# Mutating a minibinder against tetratricopeptide repeat protein 39A

A lone tryptophan stood among the leucines of a helical site on the target, tetratricopeptide repeat protein 39A from Autobranchia. The sequence used may represent just one domain. All structures and outcomes here were computed predictions, untested by experiment.

Target: MKKKPPTQEYCRLLTLELIFLWHAFPTCTLEELRPYLDVCDMQTDPKVFHLKCLLEGSIFKELGETQMAIQCLDESIARHHGLKEDYHVPAFAQFELASVYMRDPQME

Starting binder, 94 residues: KKKKEKKATEEFVEAIASLPPLDAEEDSEEIDELEERALDGIQILALSPELSDEFLEAALDLRAQMLVLLSPGAGKAGRRYRRKQQRVLRRRRR

Binder helices 2, 3 and 4 met around the tryptophan, target W22, while the loop between helices 2 and 3 lay against target Q8, C11 and R12. A script made each mutant from the template, the best binder so far, so mutated positions always belong to the binder.

1. A to Y at position 46, with P to S at position 49, came out about level with the template in the prediction. Alanine had rested on target T15, whereas the larger tyrosine reached target L16, P35, Y36 and V39. Binder L47 lost its contacts with target P35 and Y36, suggesting that one side chain merely replaced another. Serine lacked the backbone hydrogen bond from P49 to target R12. Neither mutation was kept.

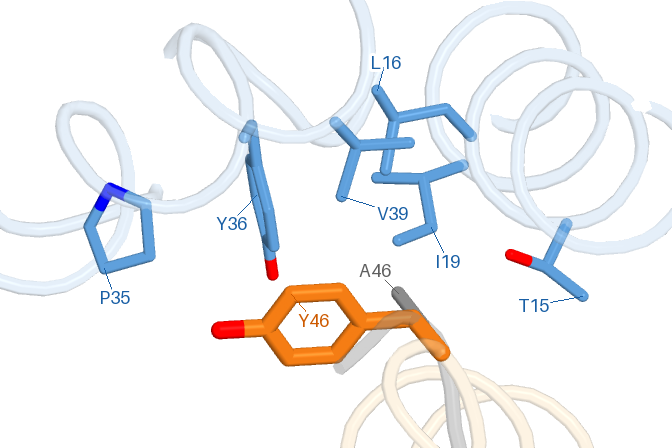
A to Y at position 46 near target T15, L16, P35, Y36 and V39, with the old side chain gray, the new one orange and target residues blue. Only one of the repeated predictions is pictured each time, with dashes for its possible hydrogen bonds; the discussion ignores those that don't recur across predictions.

2. With Q to M at position 43 and R to V at position 94, the modelled chance of binding hardly moved, and the template stayed. Methionine lay against target I19 as glutamine had, and a hydrogen bond to target Y36 remained, now through the binder backbone. Position 94 had no lasting contact in either form.

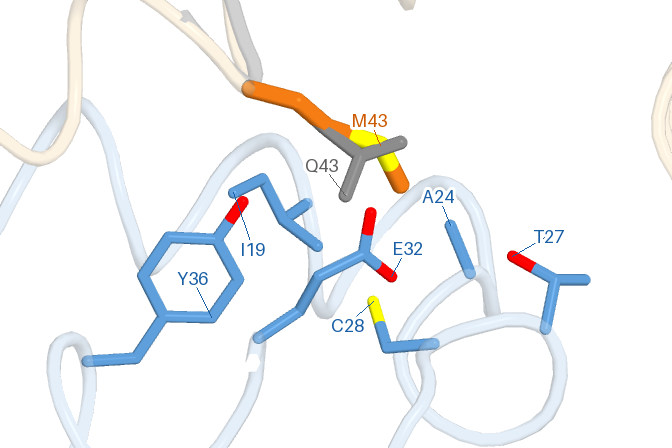
Q to M at position 43, beside target I19, E32 and Y36.

3. A to S at position 59 and Q to S at position 85 made binding less likely, by the model. Position 59 only grazed target L18 either way. Q85 had leaned on target W22 and hydrogen-bonded to the backbone of target L21, but the shorter serine lost the bond and most of the ring contact. That seemed the likelier cause, though it was not tested alone.

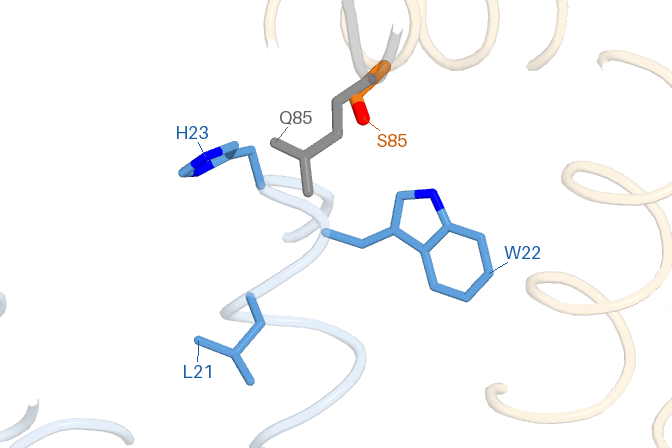
Q to S at position 85, with target L21, W22 and H23.

4. The mutant with E to R at position 35 and I to V at position 42 roughly tied in the prediction and was set aside. Arginine only brushed target W22, where glutamate had sat closely. Valine, one carbon smaller than isoleucine, still met target T15, L18, I19 and W22, which probably explained why it was tolerated.

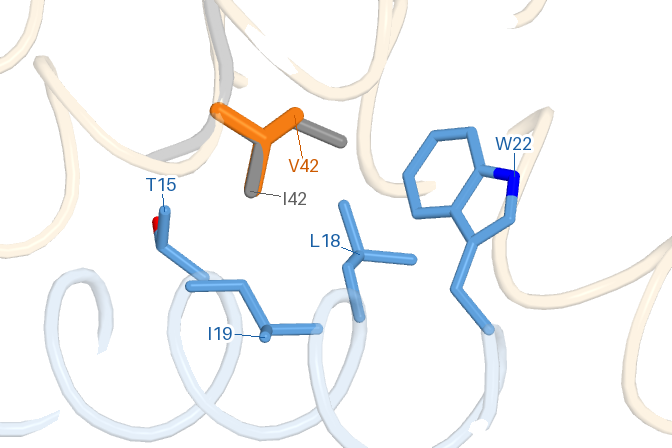
I to V at position 42, among target T15, L18, I19 and W22.

5. L to A at position 70, paired with L to K at position 89, came out behind in the prediction. Alanine still touched target L21 and F92, with less nonpolar surface to offer. Lysine kept target T27 but gave up target H23 and A24. Binder Q85 also lost its hydrogen bond to the target L21 backbone, while binder Y81 gained one. Either mutation could have been responsible.

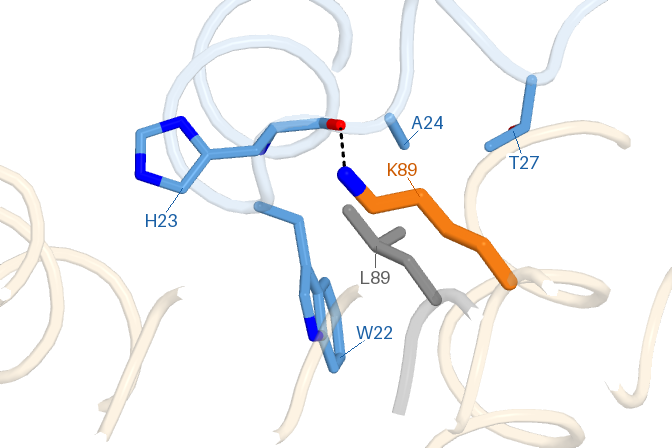
L to K at position 89, near target H23, A24 and T27.

6. After L to P at position 39 and M to Q at position 66, the binder was far less likely to bind, by the model. It could not be placed reliably, so the new contacts were unknown. L39 had covered target W22 and A24, and M66 target L21 and W22. Proline may have disrupted helix 2, and glutamine may have been too polar for that surface.

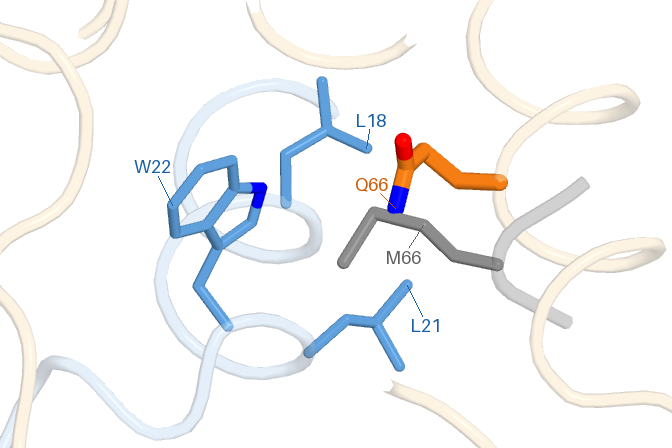
M to Q at position 66, with target L18, L21 and W22.

7. L to A at position 56 and L to Q at position 62 left the prediction about even, and the template stood. Alanine kept target P6 but lost target C11, and glutamine retained little of leucine's contact with target W22. Binder A59 gained contact with target L14. Neither leucine appeared essential.

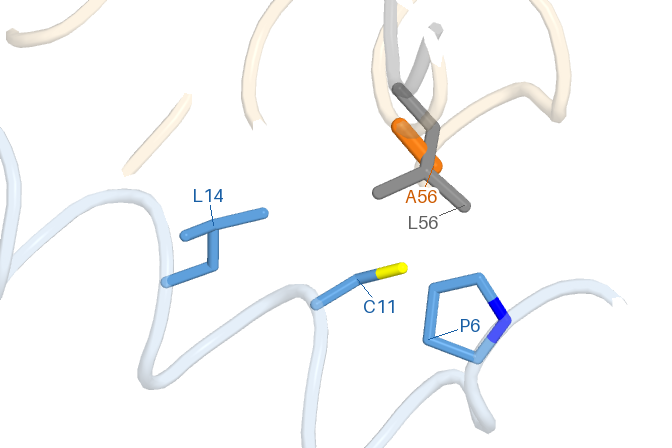
L to A at position 56, beside target P6, C11 and L14.

8. S to F at position 48 with L to D at position 51 fell far behind in the prediction. The binder shifted on the target. Position 48 lost its backbone hydrogen bond to target R12, and phenylalanine found no stable partner. L51 had lain on target C11 and R12 with a backbone hydrogen bond to target Q8, but aspartate only rested against Q8. Binder I42 also left target T15 and L18, suggesting that the loop helped position helix 2.

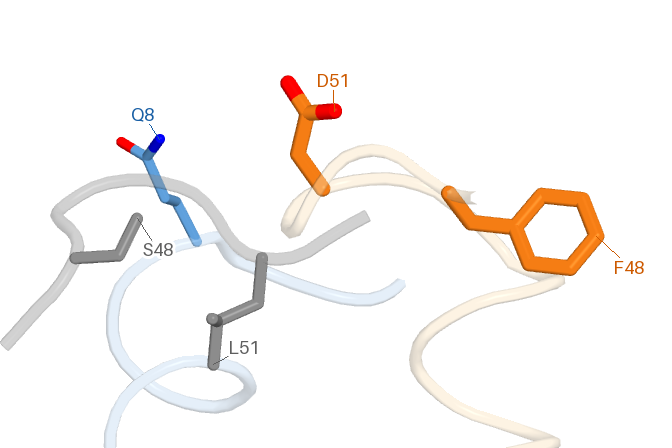
L to D at position 51 and S to F at position 48 near target Q8, with the old binder laid onto the new pose.

9. E to D at position 50 plus L to E at position 60 made no clear difference to the prediction, and neither was retained. Both acids at position 50 merely skimmed target Q8 and R12. Glutamate at 60 lost leucine's faint contact with target L14. These side chains seemed peripheral.

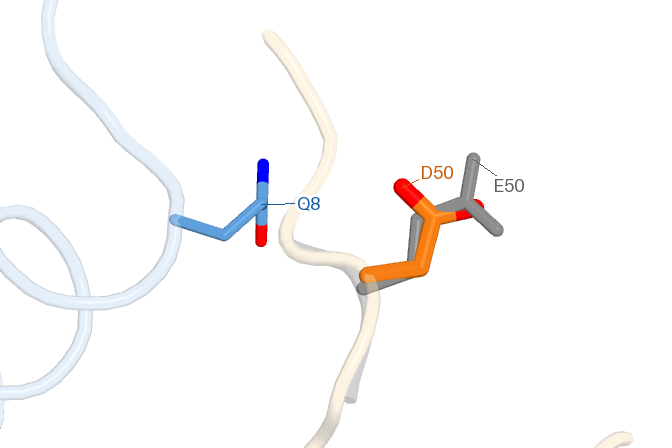
E to D at position 50, beside target Q8.

10. L to E at position 70 and Q to Y at position 85 lowered the modelled likelihood of binding. Glutamate stayed on target F92 and hydrogen-bonded to target H23, but lost leucine's contact with target L21. Tyrosine kept target W22 without glutamine's bond to the target L21 backbone. Binder Y81 picked up that backbone as in mutant 5, apparently without making up for the losses.

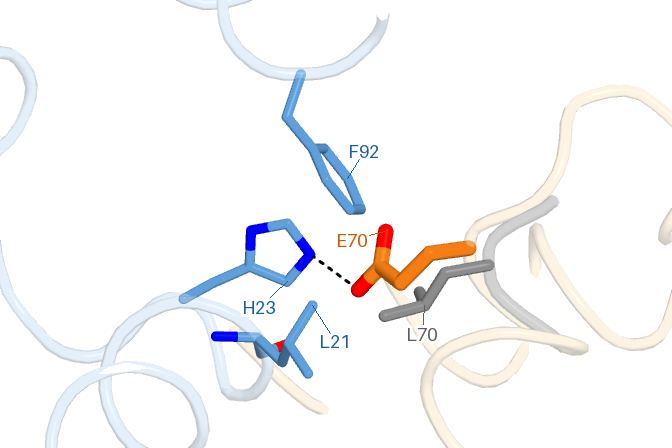
L to E at position 70, with target L21, H23 and F92.

11. I to L at position 42 with R to Q at position 94 came out ahead in the prediction and became the template. Leucine met the same target residues, T15, L18, I19 and W22, and position 94 remained out of steady contact. Nearby, binder L39 took over target I19 from binder Q43, and binder L62 gained target L18. Leucine's different branching may have let this nonpolar cluster settle better, although its effect was not isolated.

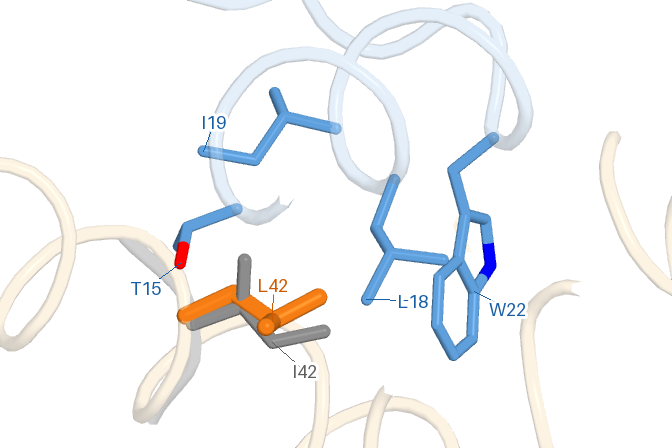
I to L at position 42, among target T15, L18, I19 and W22.

12. E to K at position 50 and R to N at position 63 made binding far less likely, by the model, and no dependable arrangement emerged. R63 had lain along target L14, E17 and L18 and formed salt bridges with target E17 and D86. Short, neutral asparagine could not supply that charge pairing, which was the probable cause. Lysine near the positive target R12 may also have contributed.

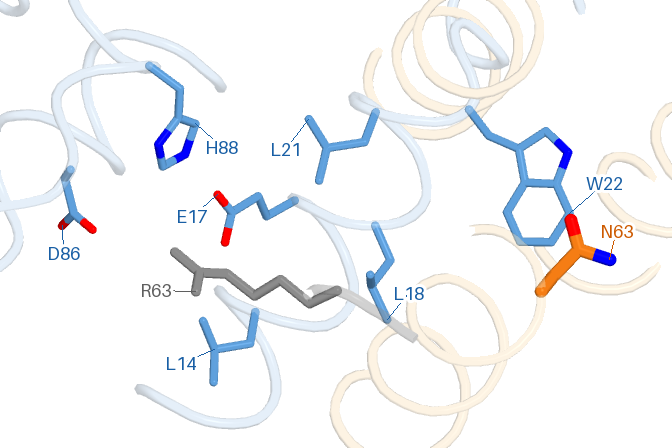
R to N at position 63 near target L14, E17, L18 and D86, with the mutant laid onto the template's pose.

13. With L to I at position 67 and R to N at position 93, the prediction held about steady, so the template remained. Isoleucine kept target H88 but lost target L21, at no evident cost. Asparagine touched target T27 just as arginine had.

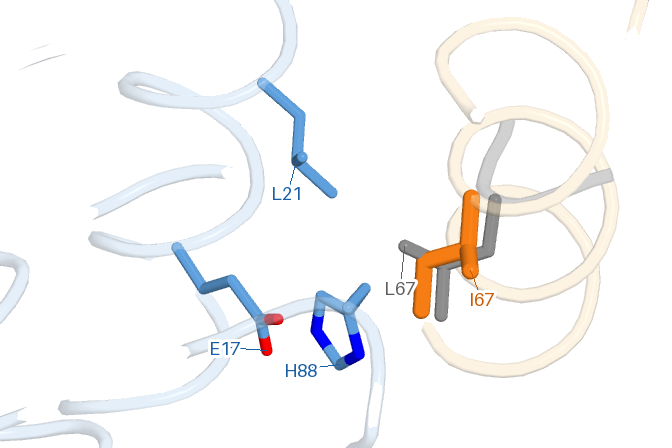
L to I at position 67, beside target E17, L21 and H88.

14. L to I at position 39 and L to A at position 89 gave a mutant more likely to bind, by the model, and both were carried forward. Isoleucine kept target W22 while leaving target I19 and A24. Alanine lost target A24 and only grazed target H23 and T27. These losses did not explain the gain, but neighbours may have: binder E35 now hydrogen-bonded to target W22, binder A38 settled on that ring, and binder R92 leaned on target T27.

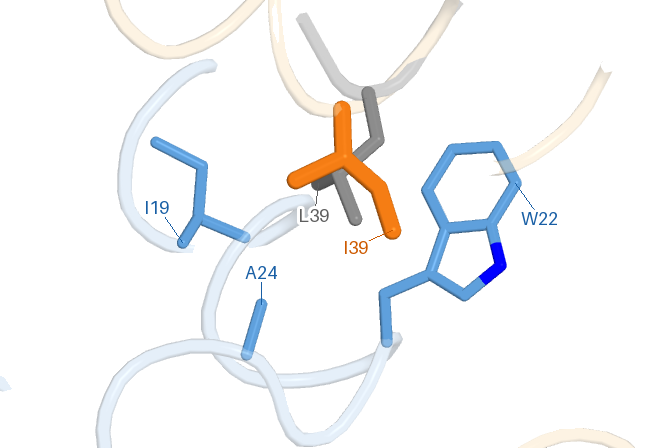
L to I at position 39, with target I19, W22 and A24.

15. L to W at position 56 alongside Q to L at position 85 finished about level in the prediction and was not adopted. Tryptophan added target L14 to the contacts with target P6 and C11. Leucine at 85 touched target W22 and H23 but lost the bond to the target L21 backbone, and binder E35 lost its bond to target W22. Added nonpolar contact may have offset the missing hydrogen bonds.

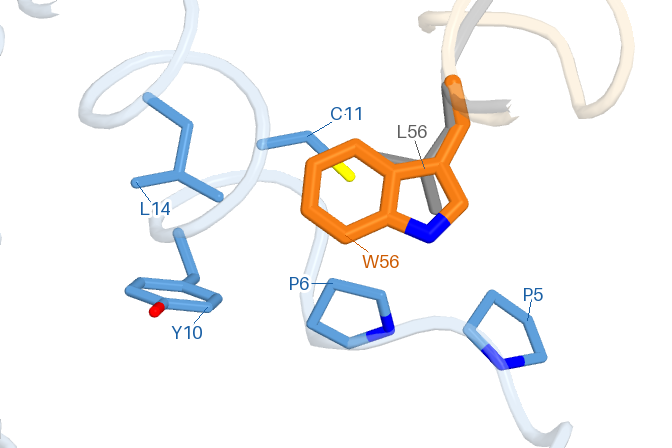
L to W at position 56, near target P6, C11 and L14.

16. E to D at position 5 and A to N at position 89 moved the binder ahead in the prediction, giving a new template. Position 5 had no steady partner on the target either way. Where alanine had scarcely reached, asparagine hydrogen-bonded to the backbone of target W22 and H23 and rested on target T27. A short amide suits exposed backbone, making this the likelier source of the gain.

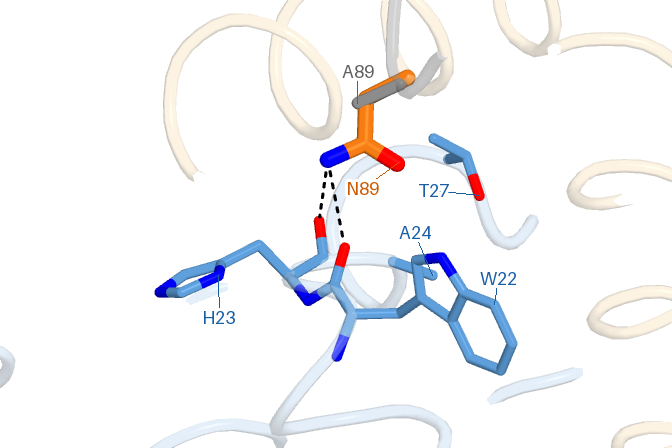
A to N at position 89, with target W22, H23 and T27.

17. L to H at position 51 with Y to I at position 81 was about as likely to bind as the template, by the model, and was not kept. Histidine preserved leucine's contacts with target C11 and R12 but lost the backbone bond to target Q8. The loop seemed to compensate, as the backbone of binder P49 switched from target R12 to Q8 and that of binder L47 took up R12. Position 81 lost only a slight contact with target W22.

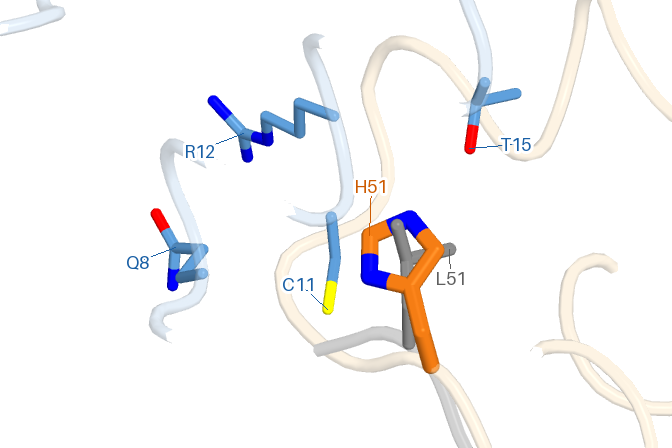
L to H at position 51, beside target Q8, C11 and R12.

18. L to E at position 51 and Q to V at position 85 came out behind in the prediction. Glutamate left target C11 and R12 for target T7 and Q8, bonding to the latter's backbone, and binder P49 lost its bond to target R12. Valine touched target W22 and H23 but lacked glutamine's hydrogen bonds to target H23 and the L21 backbone. Both changes may have mattered.

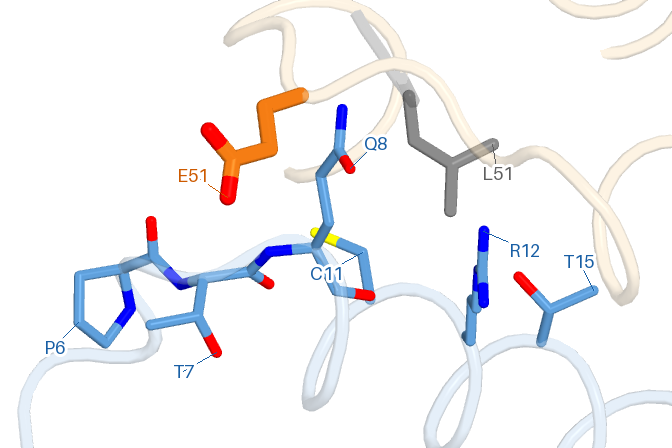
L to E at position 51, with target T7, Q8, C11 and R12.

Mutant 16 was the best overall and came out far ahead of the start in the prediction, with a confidently modelled interface. Its net mutations were E to D at position 5, L to I at position 39, I to L at position 42, L to N at position 89 and R to Q at position 94.

Final binder: KKKKDKKATEEFVEAIASLPPLDAEEDSEEIDELEERAIDGLQILALSPELSDEFLEAALDLRAQMLVLLSPGAGKAGRRYRRKQQRVNRRRRQ

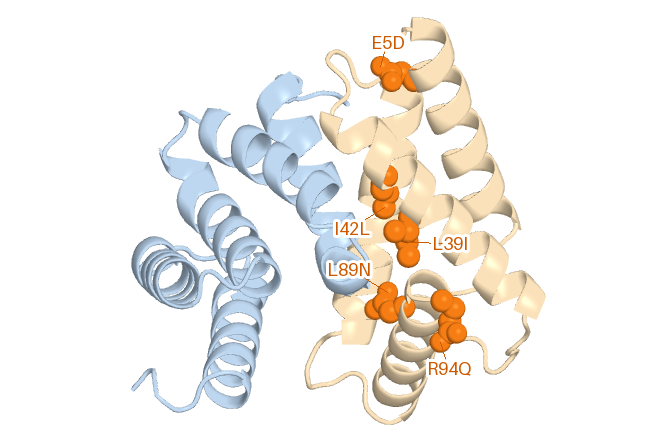
The final complex, with the target pale blue, the binder pale orange and side chains that differ from the start as orange spheres.

The predictions favored nonpolar cover over target T15, L18, I19, L21 and W22, supplied mainly by binder I39, L42, M66 and L70. Around it, they favored arginine at binder position 63, facing target E17 and D86, and amides at binder positions 85 and 89, bonding to the target backbone from L21 to H23. Leucine at 85 was tolerated alongside tryptophan at 56. Binder position 51 suited leucine or histidine against target C11 and R12, with the loop backbone bonding to target Q8 and R12.

Mutants fared worse in the prediction when they carried an acid at 51, phenylalanine at 48, proline at 39, asparagine at 63, glutamine at 66, alanine or glutamate at 70, lysine at 89, or serine, tyrosine or valine at 85. Because mutations came in pairs, each of these cautions remained an inference.